Designing a nanobody against a DUF4767 domain-containing protein

The starting design is a 113-residue nanobody, modelled against a mostly helical surface of its target, a DUF4767 domain-containing protein from Clostridia. All structures and outcomes here are computed rather than measured, and real binding may differ.

Target sequence: MSKYEKKVYGKFSSIVNYLHEAVMSGSASSSYEDGSDYQDGDYQMALRVYERYSWTGANRVSLTLVVAGSHQEYWVTAITSGGSQGMFMKVNTLGESSFLETIVKAIDQL

Starting nanobody: DVQLQASGGGSVQAGGSLRLSCVASQNISSLLLIGWYRQVPGSQRERVALILGILILYAGSVEGRFTISRDNAKNSIYLQMNNLKPEDSAVYYCRAISDSSYWGQGTQVTVSS

Here is the predicted structure of the unmutated complex.
Amino acid sequence: MSKYEKKVYGKFSSIVNYLHEAVMSGSASSSYEDGSDYQDGDYQMALRVYERYSWTGANRVSLTLVVAGSHQEYWVTAITSGGSQGMFMKVNTLGESSFLETIVKAIDQL
Amino acid sequence: DVQLQASGGGSVQAGGSLRLSCVASQNISSLLLIGWYRQVPGSQRERVALILGILILYAGSVEGRFTISRDNAKNSIYLQMNNLKPEDSAVYYCRAISDSSYWGQGTQVTVSS
């Protein structure tokens, strides 16, 4: 299980949409599973859960994203779990990136 | 507000090539995301190739065959599509994310077998 967190700035909906597109890009093995949205005044929270499947379908890696905050200042938390370490961490000679590595790079650009 | 104008679609035989262009009304280096999506009638739009800052991401079905590129001086992105297959036939859209999500008009790509 791995976690990455960063405070980011910008419009809530743009941050959430940008991160969603980053997760859903690349191989067809990624799927959006479920999520929740919450708003109380200027406070907003978006929860998004995704899965990426091994090539055999026997191992799954989940990613949970949370974007939460107010006033154009939000915490982004990404947590991954599941799958064998070898299947999740493998990089083949064709330059595939890990699920977490791709989203960390996308978060870092915010 | 970002306006996007896509062009370069057309008809081609399988194995052929096409190059799509999309011109943005703003400096593309300031966008969170700019890239290409496609849609077959009756289906949702699917991601093809995206530029997210320094990241370039491709759908698995097009990786190795399609190349996205940008020219910041012309506020343009391009999609070079090589070794086209009938499955690539779709309306291709460009999209940008900045303060909101913006879509261009589609350009039709038809690949005959």

Numbering is sequential along each chain, with no antibody scheme, and residues belong to the binder unless marked as the target's. Framework residues Tyr37 and Arg47 join Leu33 of CDR1 and Arg95 of CDR3 around target Glu21. CDR1 and CDR2 both rest on target Tyr18, CDR2 extends to target Lys105 and Gln109, and CDR3 runs past target Lys11, Ser14 and Asn17. Each candidate is made from the best design so far, called the parent.

Leu50 only grazes target Glu21 and Ser25, and Ala59 has no steady contact. Does Leu50→Phe/Ala59→Val leave predicted binding better or worse than the parent's? Worse. The candidate cannot be placed reliably on the target, and the sparse original contacts do not explain the loss.

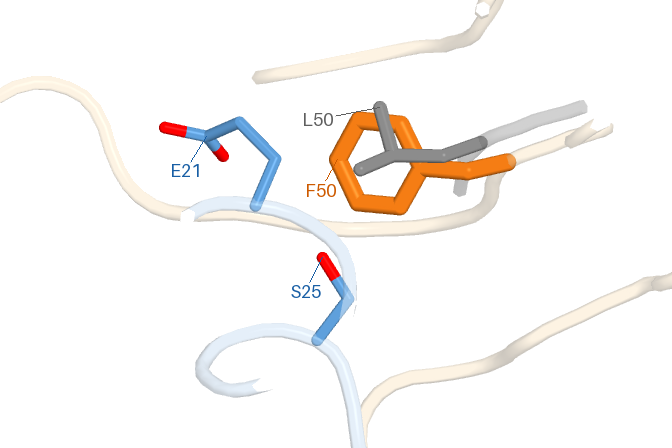
Leu50→Phe beside target Glu21 and Ser25, with the old side chain in gray, the new one in orange and target residues in blue. Only one of the repeated predictions is pictured each time, with dashes for its possible hydrogen bonds; only those that persist from model to model count as bonds in the text.

Leu32 rests against target Ser14 and Tyr18, and Leu33 against target Glu21. With Leu32→Phe/Leu33→Gln, is the binder expected to become less sticky? Yes, much less. No dependable binding arrangement emerges. The ring may crowd position 32, or glutamine may be a poor substitute for leucine's nonpolar surface.

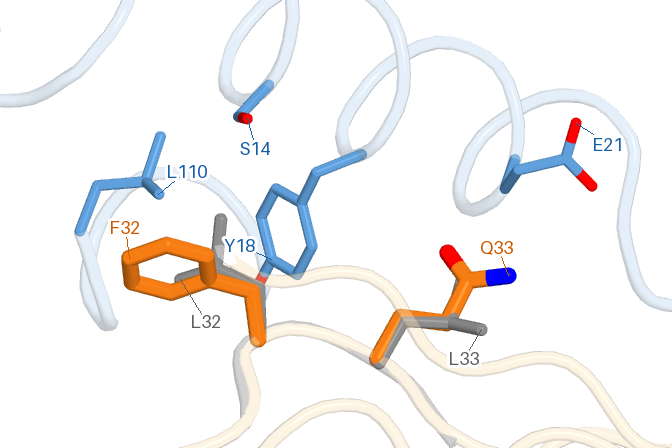
Leu32→Phe/Leu33→Gln laid onto the parent's pose, with target Ser14, Tyr18, Glu21 and Leu110.

Leu57 touches target Ser25 and Thr102, while Leu32 meets target Ser14 and Tyr18. Does Leu32→Trp/Leu57→Ile strengthen or weaken the modelled complex? It weakens it greatly, leaving the new contacts uncertain. Tryptophan's bulk is a plausible cause, although the altered branching at position 57 could also matter.

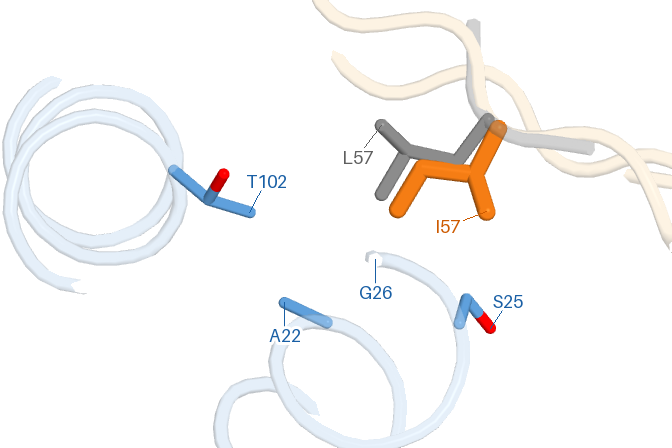
Leu57→Ile near target Ala22, Ser25, Gly26 and Thr102.

Ile97 lies against target Ser14 and Asn17, sharing the serine with Leu32. Would Leu32→Thr/Ile97→Tyr make a stronger or a weaker candidate? Far weaker, the prediction suggests, with no clear placement on the target. Threonine offers less nonpolar surface and tyrosine needs more room, so either could spoil the fit along this helix.

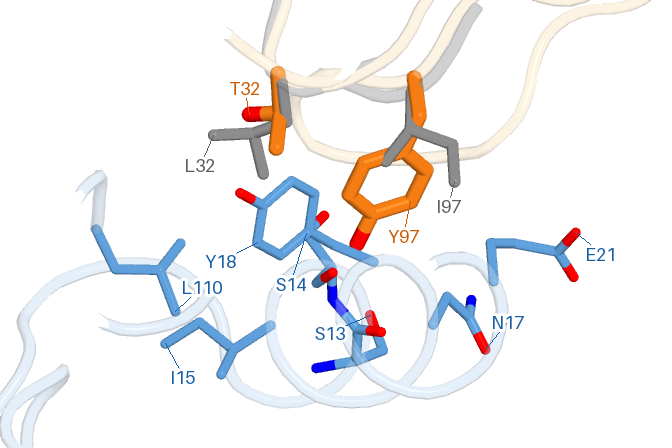
Leu32→Thr/Ile97→Tyr superimposed on the parent's pose, with target residues including Ser14, Asn17 and Tyr18.

Arg95 forms a salt bridge with target Glu21, whereas Ala59 has no regular partner. If Ala59→Met/Arg95→Leu were built, would it beat the parent? Probably not; it is predicted to fall far short. Its contacts are unresolved, but leucine cannot form a salt bridge, which makes the lost charge the likelier explanation.

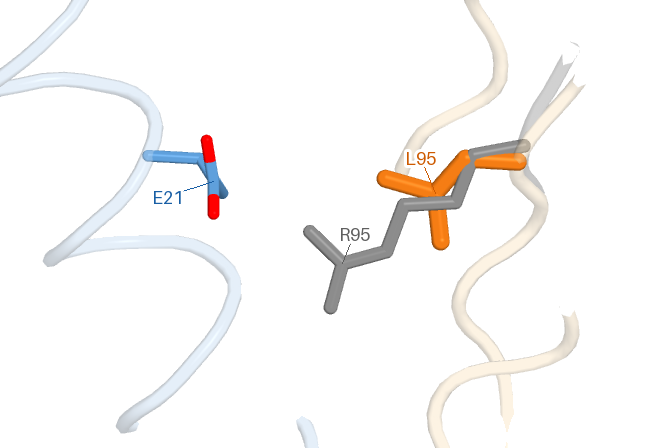
Arg95→Leu beside target Glu21.

Leu33 touches target Glu21. Leu52 covers target Tyr18 and Ala22, and its backbone hydrogen-bonds to target Gln109. Is Leu33→Phe/Leu52→Arg harmful or helpful to the predicted complex? Very harmful, and the binder's position becomes doubtful. Arginine may bring charge onto a patch that suits a hydrocarbon, while phenylalanine may crowd the groups around the target glutamate.

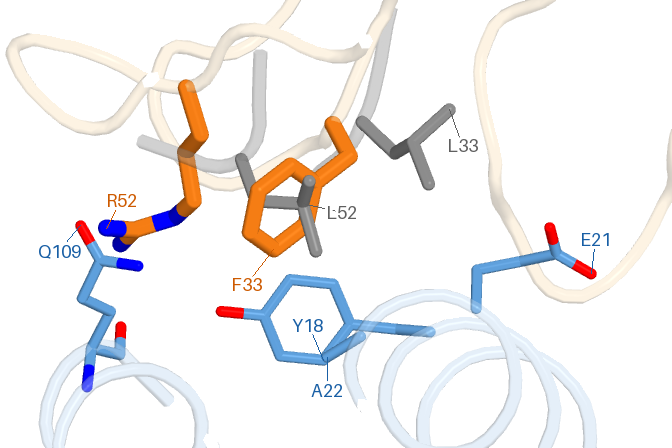
Leu33→Phe/Leu52→Arg laid onto the parent's pose, with target Tyr18, Glu21, Ala22 and Gln109.

Leu55 leans on target Lys105 and Ala106, and the Ser98 backbone hydrogen-bonds to target Ser14. Is binding expected to be better or worse with Leu55→Ala/Ser98→Asp? Much worse. There is no trustworthy interface to inspect, but alanine probably gives up packing against the helix, and aspartate may disturb CDR3.

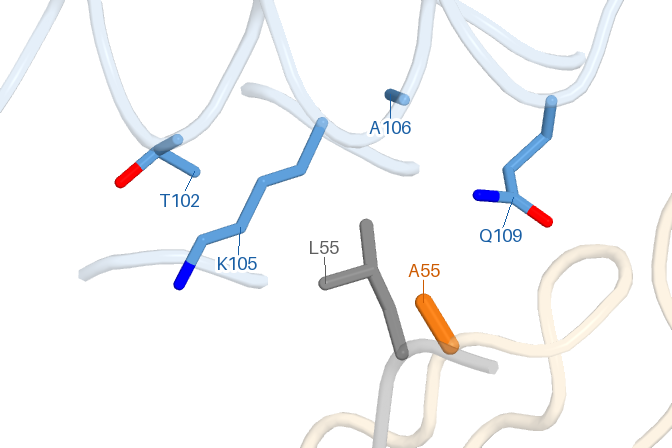
Leu55→Ala near target Thr102, Lys105, Ala106 and Gln109.

Leu33 sits against target Glu21, and Ile97 against target Ser14 and Asn17. Does Leu33→Ile/Ile97→Val make the modelled binder less sticky? Yes, far less, and it has no convincing placement. Both mutations preserve nonpolar character, which suggests that exact shape matters in at least one of these positions.

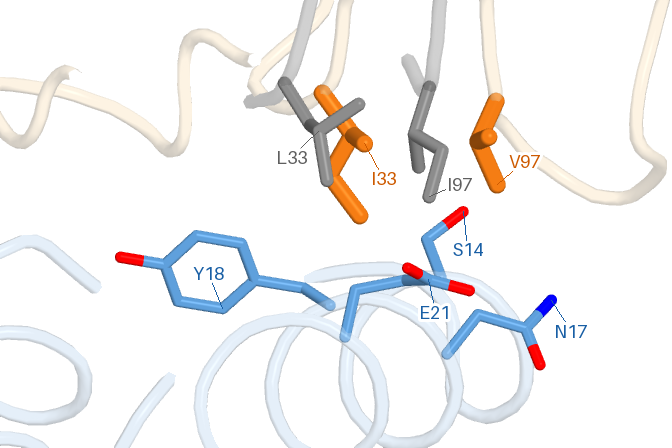
Leu33→Ile/Ile97→Val with target Ser14, Asn17, Tyr18 and Glu21.

Asp99 hydrogen-bonds through its backbone to target Lys11 and Ser14, while Leu55 contacts target Lys105 and Ala106. Does Leu55→Ser/Asp99→Glu strengthen or weaken the computed complex? It weakens it, and the geometry is uncertain. Glutamate retains the charge, so the shortened side chain at position 55 is again a suspect, though its effect is not isolated.

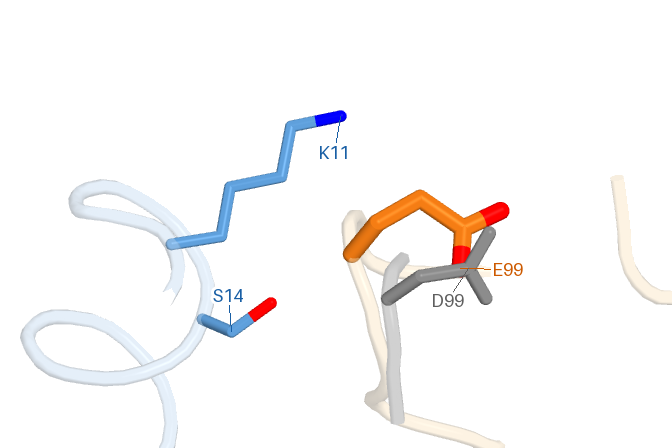
Asp99→Glu beside target Lys11 and Ser14.

Leu52 lies over target Tyr18 and Ala22, and both it and Ile54 make backbone hydrogen bonds to target Gln109. Would Leu52→Phe/Ile54→Met be a stronger or a weaker candidate? Much weaker, by prediction. Its contacts cannot be assigned reliably, but a rigid ring at position 52 might push CDR2 out of hydrogen-bonding range.

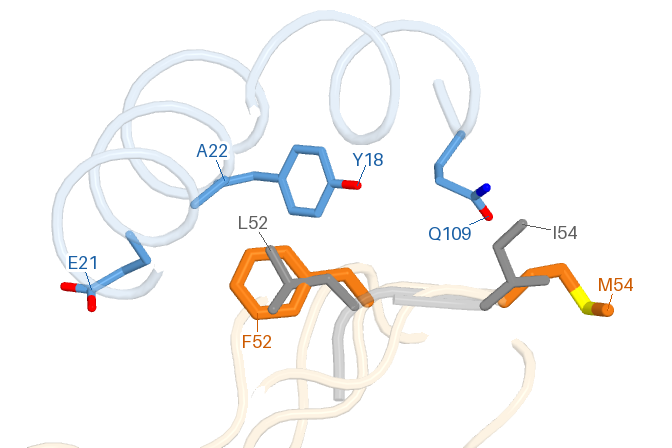
Leu52→Phe/Ile54→Met with target Tyr18, Glu21, Ala22 and Gln109.

Arg95 pairs with target Glu21, and Ile97 touches target Ser14 and Asn17. Assuming Arg95→Lys/Ile97→Leu were made, would it outperform the parent? Probably not; computed binding is far poorer, with no well-defined interface. Lysine keeps the positive charge but lacks arginine's reach and broad hydrogen-bonding tip, and leucine branches differently from isoleucine. Either difference could be responsible.

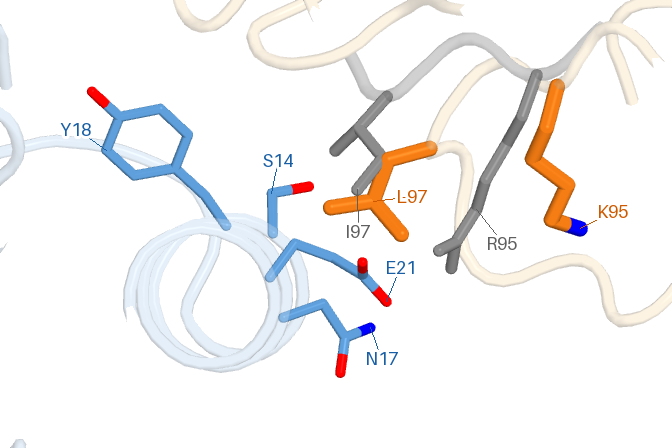
Arg95→Lys/Ile97→Leu with target Ser14, Asn17, Tyr18 and Glu21.

Leu32 meets target Ser14 and Tyr18, and the Ile54 backbone bonds to target Gln109. Is Leu32→Phe/Ile54→Met harmful or helpful to the modelled complex? Very harmful, leaving no credible placement. Both mutations have appeared in other losing pairs, never alone. Still, the repeated losses when Leu32 changes suggest that leucine fits its site closely.

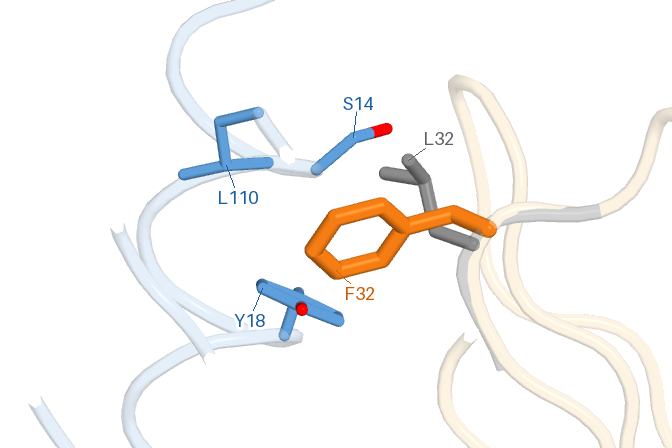
Leu32→Phe superimposed on the parent's pose, with target Ser14, Tyr18 and Leu110.

Ile54 engages target Gln109 through its backbone, and Ser100 just brushes target Ser14. Does Ile54→Arg/Ser100→Gly leave predicted binding better or worse? Better, and this candidate becomes the parent. Arg54 keeps the backbone bond, Gly100 still only skims the target, and Asp99 loses its backbone bond to target Ser14. These contacts do not explain the gain, and neither mutation can be credited alone.

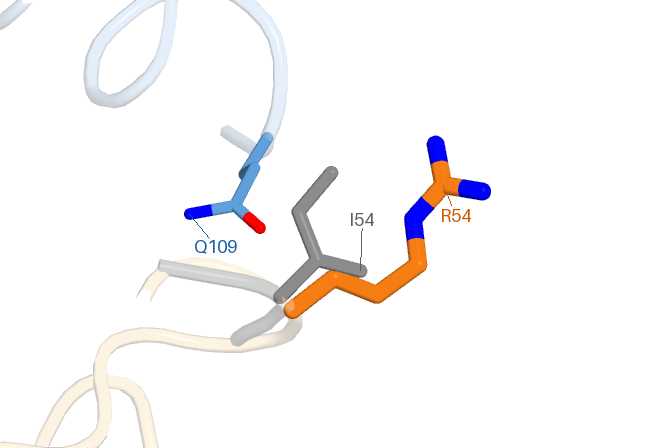
Ile54→Arg beside target Gln109.

Leu57 rests on target Ser25 and Thr102, while Ser101 makes no lasting contact. With Leu57→Lys/Ser101→Asp, is the binder expected to become less sticky? No, it is predicted to be stickier, and both mutations carry forward. Asp101 gains a hydrogen bond to target Asn17, and Lys57 keeps target Ser25 but leaves target Thr102. Elsewhere, Leu32 picks up target Leu110 and Leu55 loses target Ala106. A carboxylate is a good acceptor for asparagine's amide, so the new bond may contribute, though lysine could help too.

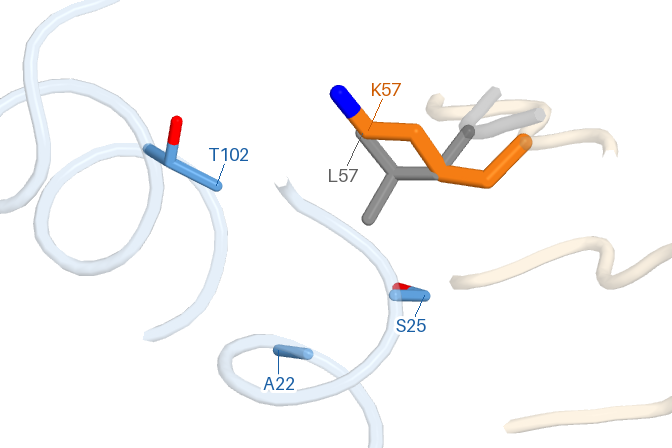
Leu57→Lys near target Ala22, Ser25 and Thr102.

Ser30 has no consistent contact, and Gly53 hardly reaches target Gln109. Does Ser30→Asn/Gly53→Arg strengthen or weaken the predicted complex? It strengthens it, giving a new parent. Arg53 lies against target Tyr18 and Gln109 and hydrogen-bonds to that glutamine's backbone, while Leu55 also gains contact with the glutamine. Asn30 remains unengaged. Arginine's long stem and polar tip plausibly fill space that glycine leaves empty, although an indirect effect of Asn30 cannot be excluded.

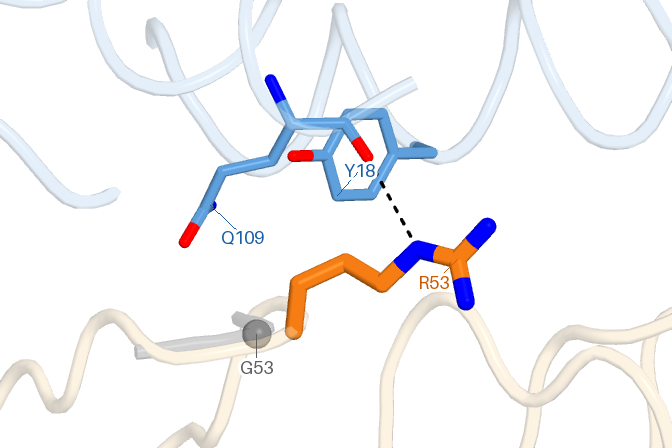
Gly53→Arg with target Tyr18 and Gln109.

Leu52 now touches target Tyr18, Glu21 and Ala22, and the backbones of Leu52 and Arg54 bond to target Gln109. Would Leu52→Ile/Arg54→Tyr be a stronger or a weaker candidate? Far weaker in the prediction, so the parent stays. Ile52 retains only target Tyr18, Tyr54 rests against target Gln109, and both backbone bonds disappear. Leu55 loses target Lys105 and Gln109, and Leu32 loses target Ser14. New contact between Ile97 and target Tyr18, and a Gly100 backbone bond to target Ser14, do not compensate. CDR2 appears to have been unseated.

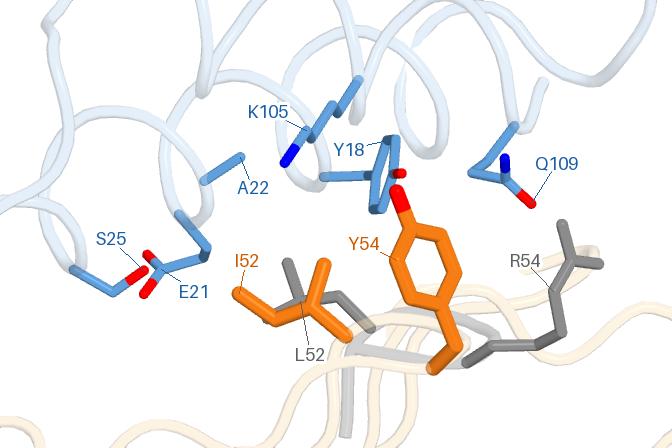
Leu52→Ile/Arg54→Tyr with target residues including Tyr18, Glu21, Ala22 and Gln109.

Leu32 nestles against target Ser14, Tyr18 and Leu110, and Lys57 touches target Ser25. If Leu32→Ile/Lys57→Asn were built, would it beat the parent? Probably not; it is expected to bind far less well, and neither mutation is kept. Ile32 retains target Ser14 and Tyr18 but loses target Leu110. Asn57 touches and hydrogen-bonds to target Ser25, which Leu50 now also presses against. The lost nonpolar contact or the lost lysine may outweigh these additions, so an extra hydrogen bond is no guarantee of improvement.

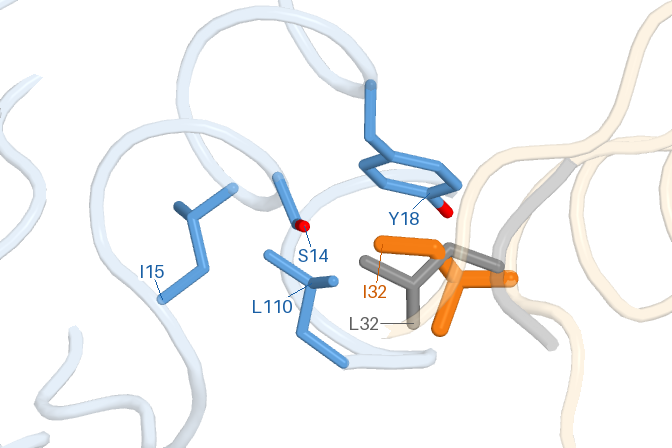
Leu32→Ile near target Ser14, Ile15, Tyr18 and Leu110.

The best design overall carries Ser30→Asn/Gly53→Arg/Ile54→Arg/Leu57→Lys/Ser100→Gly/Ser101→Asp. It is predicted to bind far better than the starting design, and its interface is modelled with confidence.

Final nanobody: DVQLQASGGGSVQAGGSLRLSCVASQNISNLLLIGWYRQVPGSQRERVALILRRLIKYAGSVEGRFTISRDNAKNSIYLQMNNLKPEDSAVYYCRAISDGDYWGQGTQVTVSS

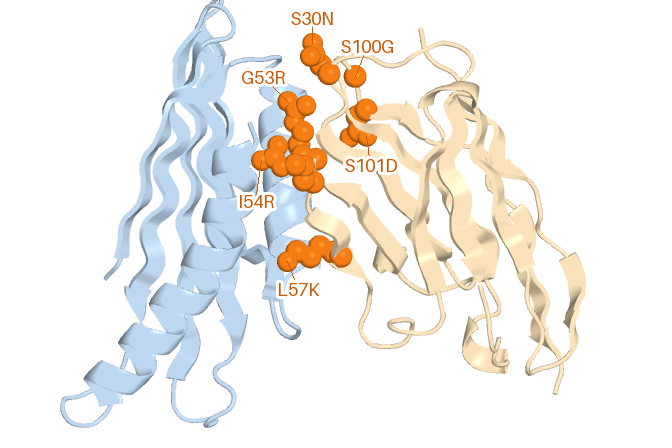
The whole final complex, with the target in pale blue, the binder in pale orange and the side chains that differ from the start as orange spheres.

Against this target, the predictions favor a closely fitted aliphatic core. Leu32 and Leu52 flank target Tyr18, Ile97 lies along target Ser14 and Asn17, and Leu55 covers target Lys105, Ala106 and Gln109 in the final model. They also favor keeping the group around target Glu21, with salt bridges from Arg47 and Arg95, a hydrogen bond from Tyr37 and packing from Leu33. Tyr37 and Arg47 are never varied, so their importance is inferred from contacts alone.

The predicted gains come around that core. They accompany a long hydrogen-bond donor at position 53, reaching target Tyr18 and Gln109, and an acceptor at position 101 for target Asn17. Positions 54 and 57 accommodate positive side chains, with the CDR2 backbone still bonded to target Gln109.

The predictions argue against aromatic rings at positions 32, 33, 52 and 97, small residues at 55 and replacement of Arg95. Even swaps among leucine, isoleucine and valine in the core accompany large losses. Because every mutation comes paired with another, these preferences remain inferences, but together they favor preserving the core's exact shapes and adding polar contacts at its edge.